# Swapping side chains in a minibinder against a TonB domain protein

Target, a TonB C-terminal domain-containing protein from Steroidobacteraceae: MNMLTTGLAILAATTAIPLTTAISASCGMRVVHSDTDFPERSQLRGQKGTVLINVTLDADGRATGADVERSSGHLLLDLAAKRSVLEKWQFDVSHCSHTFPATHQVAVEYRNEEYE

Starting minibinder, 94 residues: MSEELERELREKFKTPKVSWKEAEKLLKEVKELMKKAKLTPEEEEDYRGLVKFIEENMEKVKKMESEEEKQTTLFLLIDIADFLITMLKKKIAQ

The two are predicted to dock like this:
Amino acid sequence: MNMLTTGLAILAATTAIPLTTAISASCGMRVVHSDTDFPERSQLRGQKGTVLINVTLDADGRATGADVERSSGHLLLDLAAKRSVLEKWQFDVSHCSHTFPATHQVAVEYRNEEYE
Amino acid sequence: MSEELERELREKFKTPKVSWKEAEKLLKEVKELMKKAKLTPEEEEDYRGLVKFIEENMEKVKKMESEEEKQTTLFLLIDIADFLITMLKKKIAQ
């Protein structure tokens, strides 16, 4: 017995809400906080590179798993990236319709500007 | 229920219970895989350094009084050991 349908002709112009479906389709699990440790030994050695990590995210946007998909070529950078993602990174998952846990790939770039 | 209490409960239940023997078993596997991998001198130094870090912290776990601190530390050491095993297996497969 839903007797409110006569008022919905105006709310059916809520076609202005079709943008919500577009937002849902564009969910990126965006990184909100990405504080990343750069090991002192790696800095002194002038190590640099990019670590690709497959991150497992919970519904709160926290990493519950992180696996190195592609090494930077330096073990200490790879470990530091993995641990930083697990311990310090936060993702915005508020526009996601995914079932959690969900996998998302991130890149962690180490630049050694002090020694270049 | 306060947000602080909820966070503490979630943290306590997120960490699976782990044992010192589990960490020891994984560390032995790391050492065996290091014998099979063709590591450069720099790589070998880094792997040995991380193995030493794990060994030293396993000894510290024996002296800890807090079960929560023991579990947190062991979980970290096991995660590092698993990471080393994964990286060594990738290197061997190349």

The target site combines a hydrophobic patch (V68, L75, L76, L79) with basic residues (R41, R45, K82, R83). The starting binder meets it with helices 3 and 4. All structures and outcomes here are computed predictions, not measurements, and real binding may differ.

Each design is made from, and compared with, the best so far, called the reference. Swaps carry forward only when a design becomes the new reference.

## Design 1

Problem: What follows from the binder swaps E42→A in helix 3 and D79→E in helix 4?

Solution: The design is far inferior by the score. In the reference, binder E42 pairs with target R45 and hydrogen-bonds to Q47, while binder D79 pairs with target K82 and R83. Alanine removes one charge and glutamate repositions another, but no reliable complex is predicted, and neither swap can be singled out.

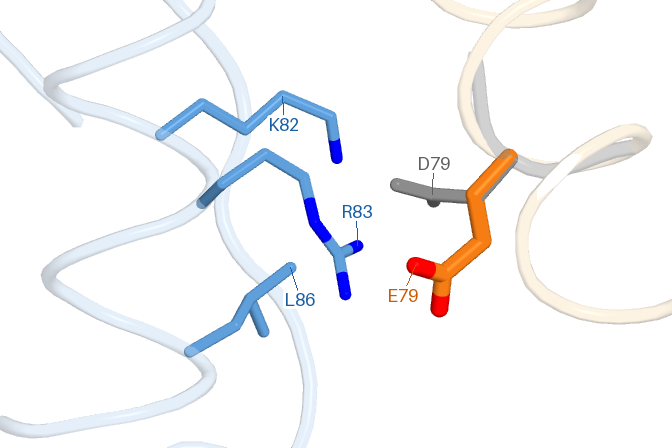
D79→E overlaid on the earlier pose, with the old side chain gray, the new one orange and target K82, R83 and L86 blue. Each close-up shows one of several predicted models, with close polar atoms joined by dashes; the text follows the consensus of the predictions, so the two can differ.

## Design 2

Problem: How do E42→Y and Y47→F, both in binder helix 3, fare?

Solution: By the score they are far inferior, and the binder's placement becomes uncertain. Position 42 gives up the charge that engages target R45, and position 47, which rests on target L75 in the reference, loses its hydroxyl. Either could matter.

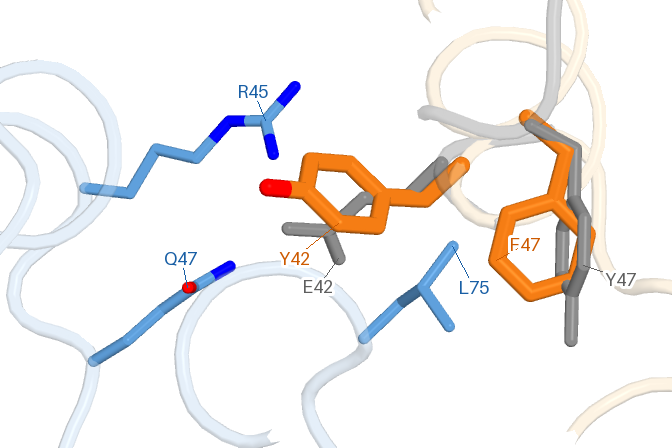
E42→Y and Y47→F overlaid on the earlier pose, with target R45, Q47 and L75.

## Design 3

Problem: What is the effect of K12→R in binder helix 1 with V18→L in a loop?

Solution: This design is superior by the score and becomes the reference. Binder K12 has no lasting target contact, whereas R12 lies against target R62 despite their like charges, something flat guanidinium groups can do. Position 18 makes no stable contact either way, so arginine is the likelier contributor, though unproven.

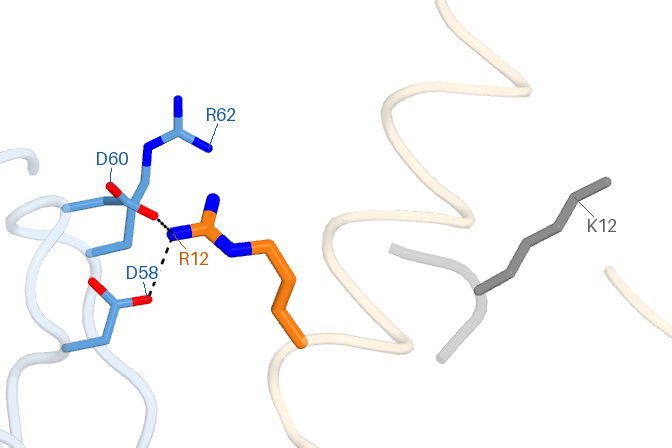
K12→R with target D58, D60 and R62, the old binder overlaid on the new pose.

## Design 4

Problem: What does E45→I do in binder helix 3?

Solution: It leaves the design far inferior by the score. Binder E45 forms salt bridges with target R41 and R45; with isoleucine, no dependable arrangement emerges. These arginines appear to need an acidic partner here.

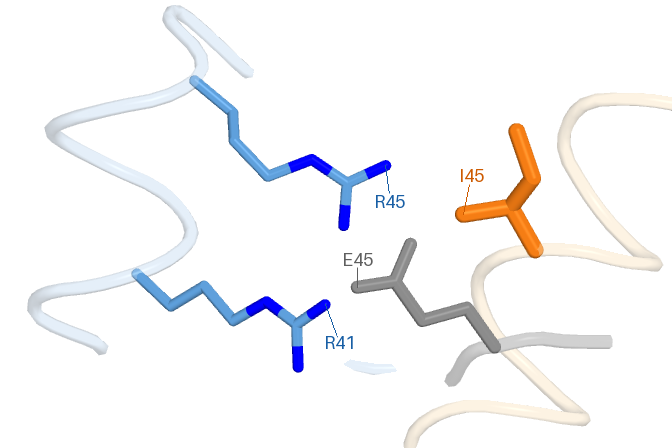
E45→I with target R41 and R45.

## Design 5

Problem: How does the neighboring binder swap D46→L turn out?

Solution: The result is far inferior by the score. Binder D46 pairs with target R45 and nestles against L75 and L76. Leucine might suit those hydrophobic neighbors, yet no reliable complex forms, suggesting that the charge matters more.

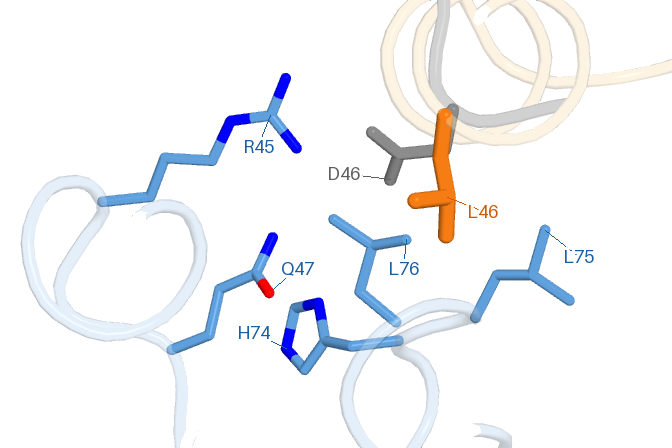
D46→L overlaid on the earlier pose, with target R45, L75 and L76.

## Design 6

Problem: What happens with an aromatic at that binder position, D46→Y?

Solution: Tyrosine is far inferior by the score, leaving the docking unresolved. It cannot replace the salt bridge to target R45, and its ring may crowd target L75 and L76.

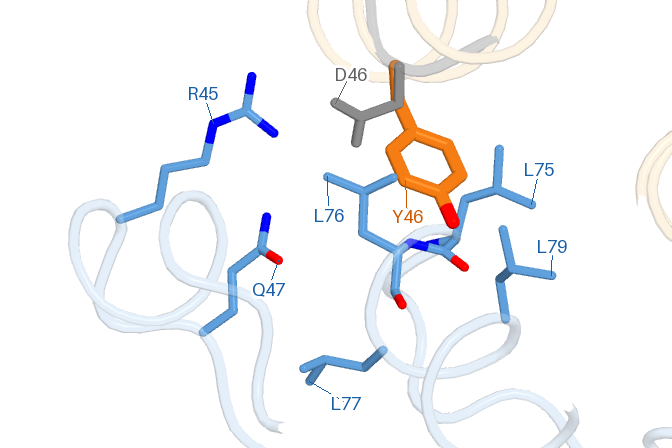
D46→Y overlaid on the earlier pose, with target R45, L75, L76 and L79.

## Design 7

Problem: How do L5→T and E6→L in binder helix 1 compare with the reference?

Solution: Together they are superior by the score, and both carry forward. Neither original residue engages the target consistently. Now binder T5 sits against target E87, and binder L6 grazes target R83 and E87. This wider footprint may explain the gain, though each swap's share is unknown.

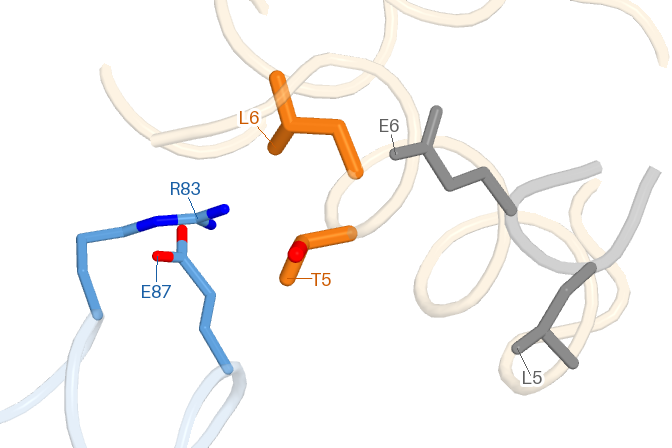
L5→T and E6→L with target R83 and E87, the old binder overlaid on the new pose.

## Design 8

Problem: What comes of D46→E, which lengthens an acid in binder helix 3?

Solution: The design is far inferior by the score. Binder D46 bridges to target R41 and R45 in this reference. E46 loses both bridges, resting on target H74 and L75 and hydrogen-bonding to the L75 backbone. The binder shifts, and its T5 and L9 leave target E87 and L86. Charge alone is evidently insufficient: aspartate's short reach seems to matter too.

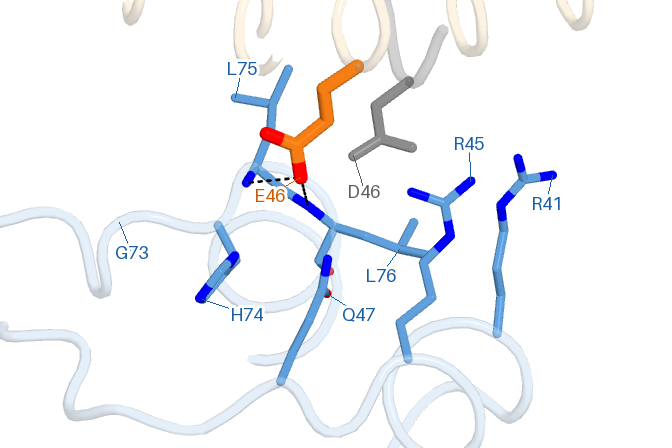
D46→E with target R41, R45, H74 and L75.

## Design 9

Problem: What comes of D79→L, which removes an acid from binder helix 4?

Solution: Superior by the score, this design becomes the reference. Salt bridges to target K82 and R83 give way to packing against K82 and L86. Elsewhere, binder R12 reaches target T64 and binder E42 hydrogen-bonds to target H74, while binder F13 leaves target G65. The lysine's hydrocarbon stem and the nearby leucine plausibly offer a good seat for a nonpolar side chain.

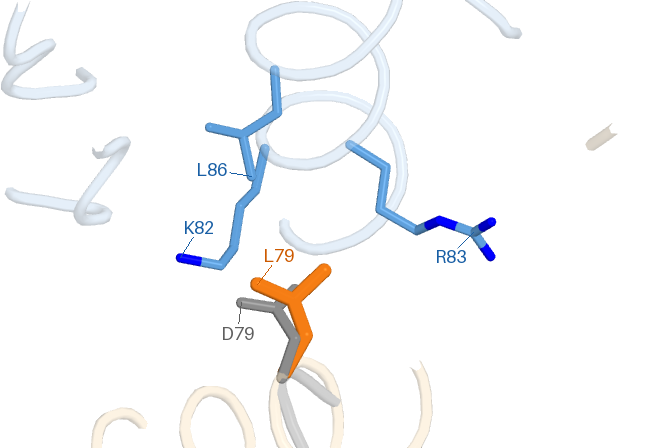
D79→L with target K82, R83 and L86.

## Design 10

Problem: How does L39→F in a binder loop fare?

Solution: It is about level by the score. Neither side chain keeps contact with the target, which probably explains the tolerance.

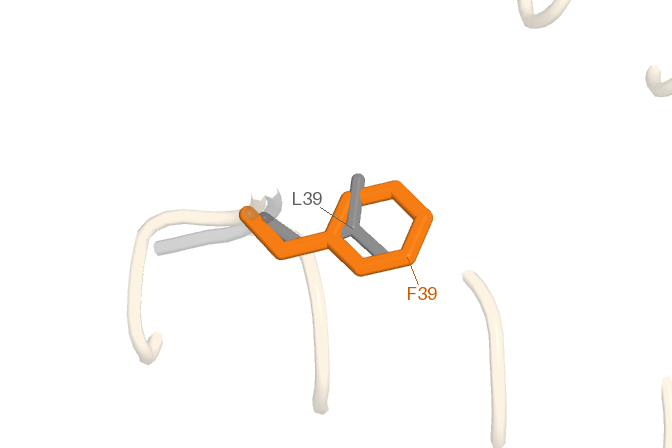
L39→F, with no target residue near enough to draw.

## Design 11

Problem: What does M87→S do in binder helix 4?

Solution: The score is essentially unchanged. Binder M87 lies on target V68 and L75, whereas serine only brushes L75. The recently gained contacts with target T64 and H74 also lapse, so all these interactions seem dispensable.

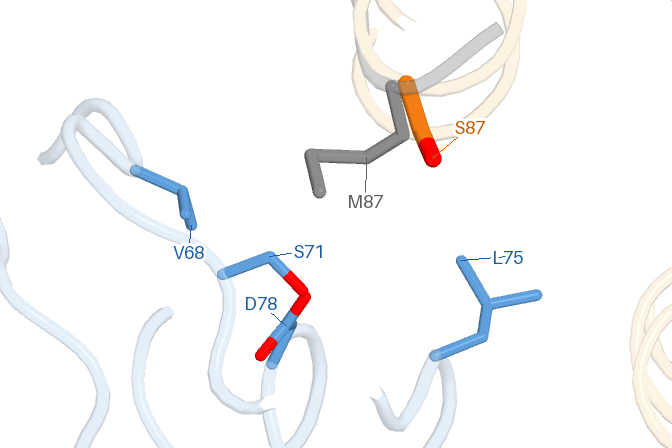
M87→S with target V68, S71, L75 and D78.

## Design 12

Problem: What is the effect of F83→V, one turn earlier in that binder helix?

Solution: Valine is far inferior by the score. The phenylalanine ring spans target L75, D78, L79 and K82, but valine reaches only L79 and K82. Both side chains are hydrophobic, so size and shape probably make the difference.

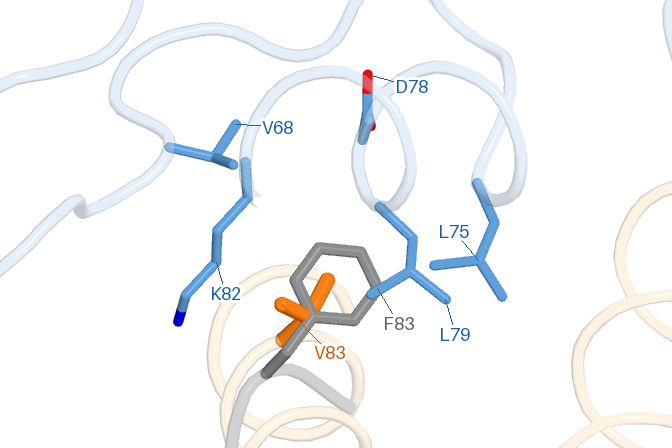
F83→V with target L75, D78, L79 and K82.

## Design 13

Problem: How do the binder swaps E42→D and F83→Y fare together?

Solution: By the score, the pair is far inferior. The shorter binder D42 only skims target R45, losing the salt bridge and the hydrogen bonds to target Q47 and H74. Binder Y83 hydrogen-bonds to target D78 and trades K82 for V68. Binder T5 and L9 also lose their packing. Either swap could be responsible.

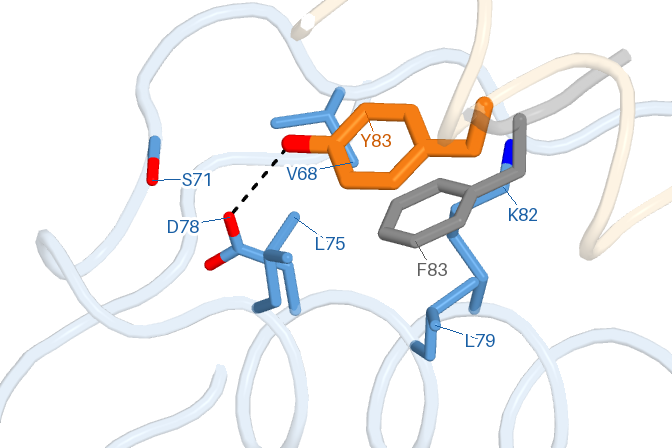
F83→Y with target V68, L75, D78, L79 and K82.

## Design 14

Problem: What follows from W20→Y in binder helix 2?

Solution: Design and reference are comparable by the score. Neither ring has a lasting contact with the target, and the smaller aromatic appears to serve equally well.

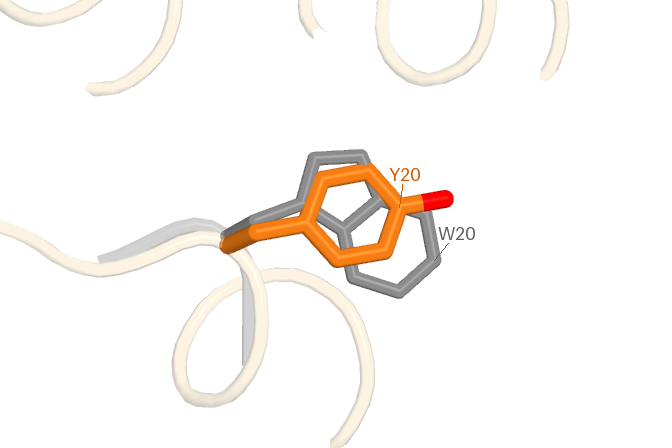
W20→Y, with no target residue near enough to draw.

## Design 15

Problem: What does M1→K do at the binder's N-terminus?

Solution: The score hardly moves. Binder M1 leans on target E87, while lysine finds no stable partner despite its complementary charge. This terminal contact appears to contribute little.

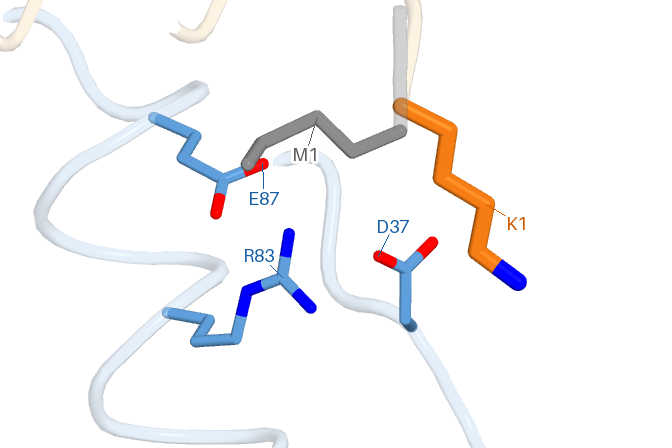
M1→K with target D37, R83 and E87.

## Design 16

Problem: How does the binder respond to E42→L with F83→Y?

Solution: This combination is far inferior by the score. Binder L42 loses hold of target R45, Q47 and H74, and binder E45 loses its bridge to target R41. Binder Y83 again hydrogen-bonds to target D78. A weakened polar network is a plausible cause, but this tyrosine has not been tested alone and may share the blame.

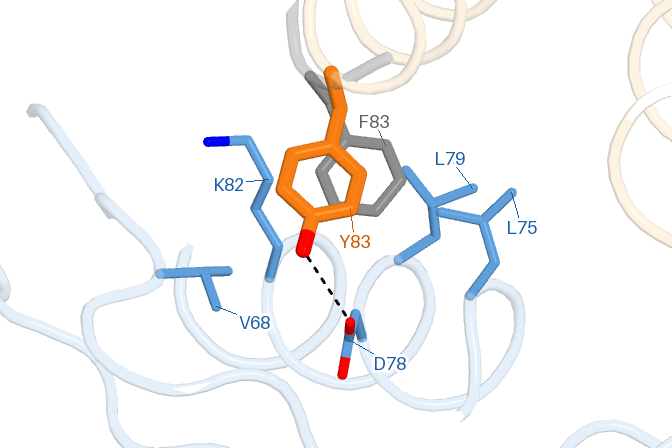
F83→Y with target V68, L75, D78, L79 and K82.

## Design 17

Problem: What happens with L9→S and F13→Y in binder helix 1?

Solution: The design roughly ties with the reference by the score. Position 9 moves from target L86 to E87, while tyrosine keeps the phenylalanine's contacts with target T64 and L86. A new hydrogen bond from binder T5 to target E87 may offset lost packing.

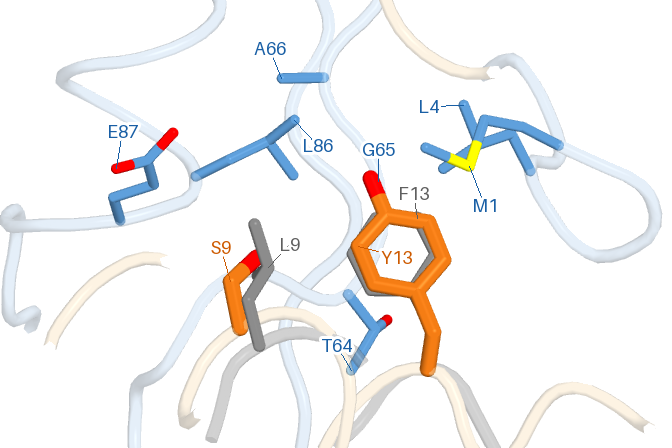
L9→S and F13→Y with target T64, G65, L86 and E87.

## Design 18

Problem: How do F83→K and L84→I in binder helix 4 turn out?

Solution: They are far inferior by the score, with no trustworthy complex predicted. Both original residues cover target L75. Lysine would put a positive charge on the hydrophobic patch near target K82, a likely cost, although the branching of isoleucine may contribute.

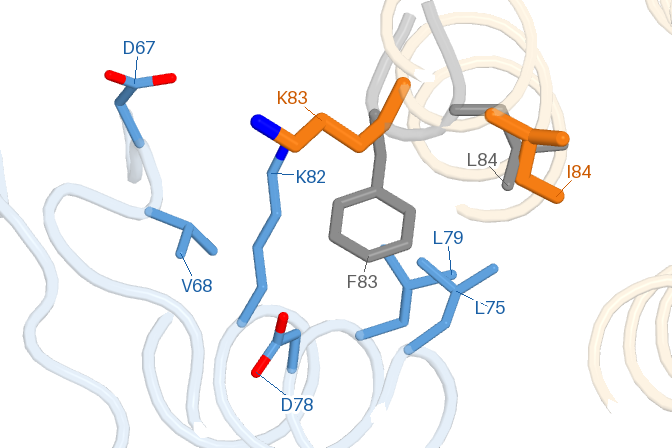
F83→K and L84→I with target L75, D78, L79 and K82.

## What this target wants

The best overall is design 9, far superior to the start by the score and with a confidently predicted interface. It carries L5→T, E6→L, K12→R, V18→L and D79→L.

Final sequence: MSEETLRELRERFKTPKLSWKEAEKLLKEVKELMKKAKLTPEEEEDYRGLVKFIEENMEKVKKMESEEEKQTTLFLLILIADFLITMLKKKIAQ

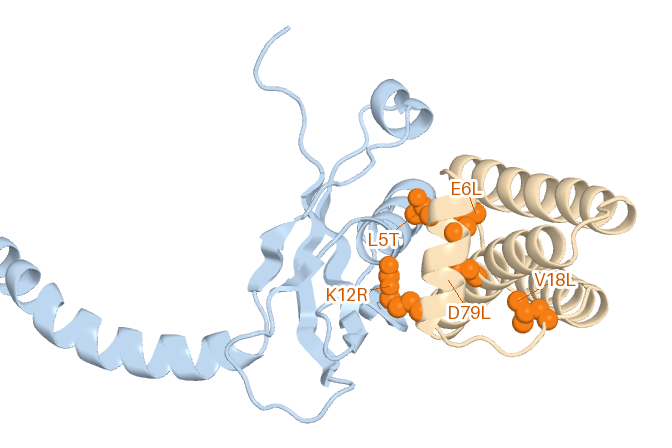
The final complex, with the target pale blue, the binder pale orange and side chains that differ from the start as orange spheres.

The predictions favor acids on binder helix 3 facing target R41 and R45. The clearest cases are glutamate at 45 and aspartate at 46, where even a longer acid is costly. Glutamate also seems preferred at 42, although every swap there comes with a second change.

Over the target's hydrophobic patch, they favor a broad nonpolar ring at binder position 83, with binder Y47, L50, I80 and L84 also in contact. At binder position 79, leucine against target K82 and L86 is preferred to a salt-bridging aspartate.

Binder helix 1 extends the modelled interface, with T5 on target E87 and binder R12 hydrogen-bonding to the backbone of target A63 and L86, though neither swap is isolated. Binder positions 1, 9, 13, 20, 39 and 87 tolerate the swaps tried. For predicted affinity, avoid neutralizing or resizing the helix 3 acids that face the target, and avoid a small or, probably, a charged side chain at binder position 83.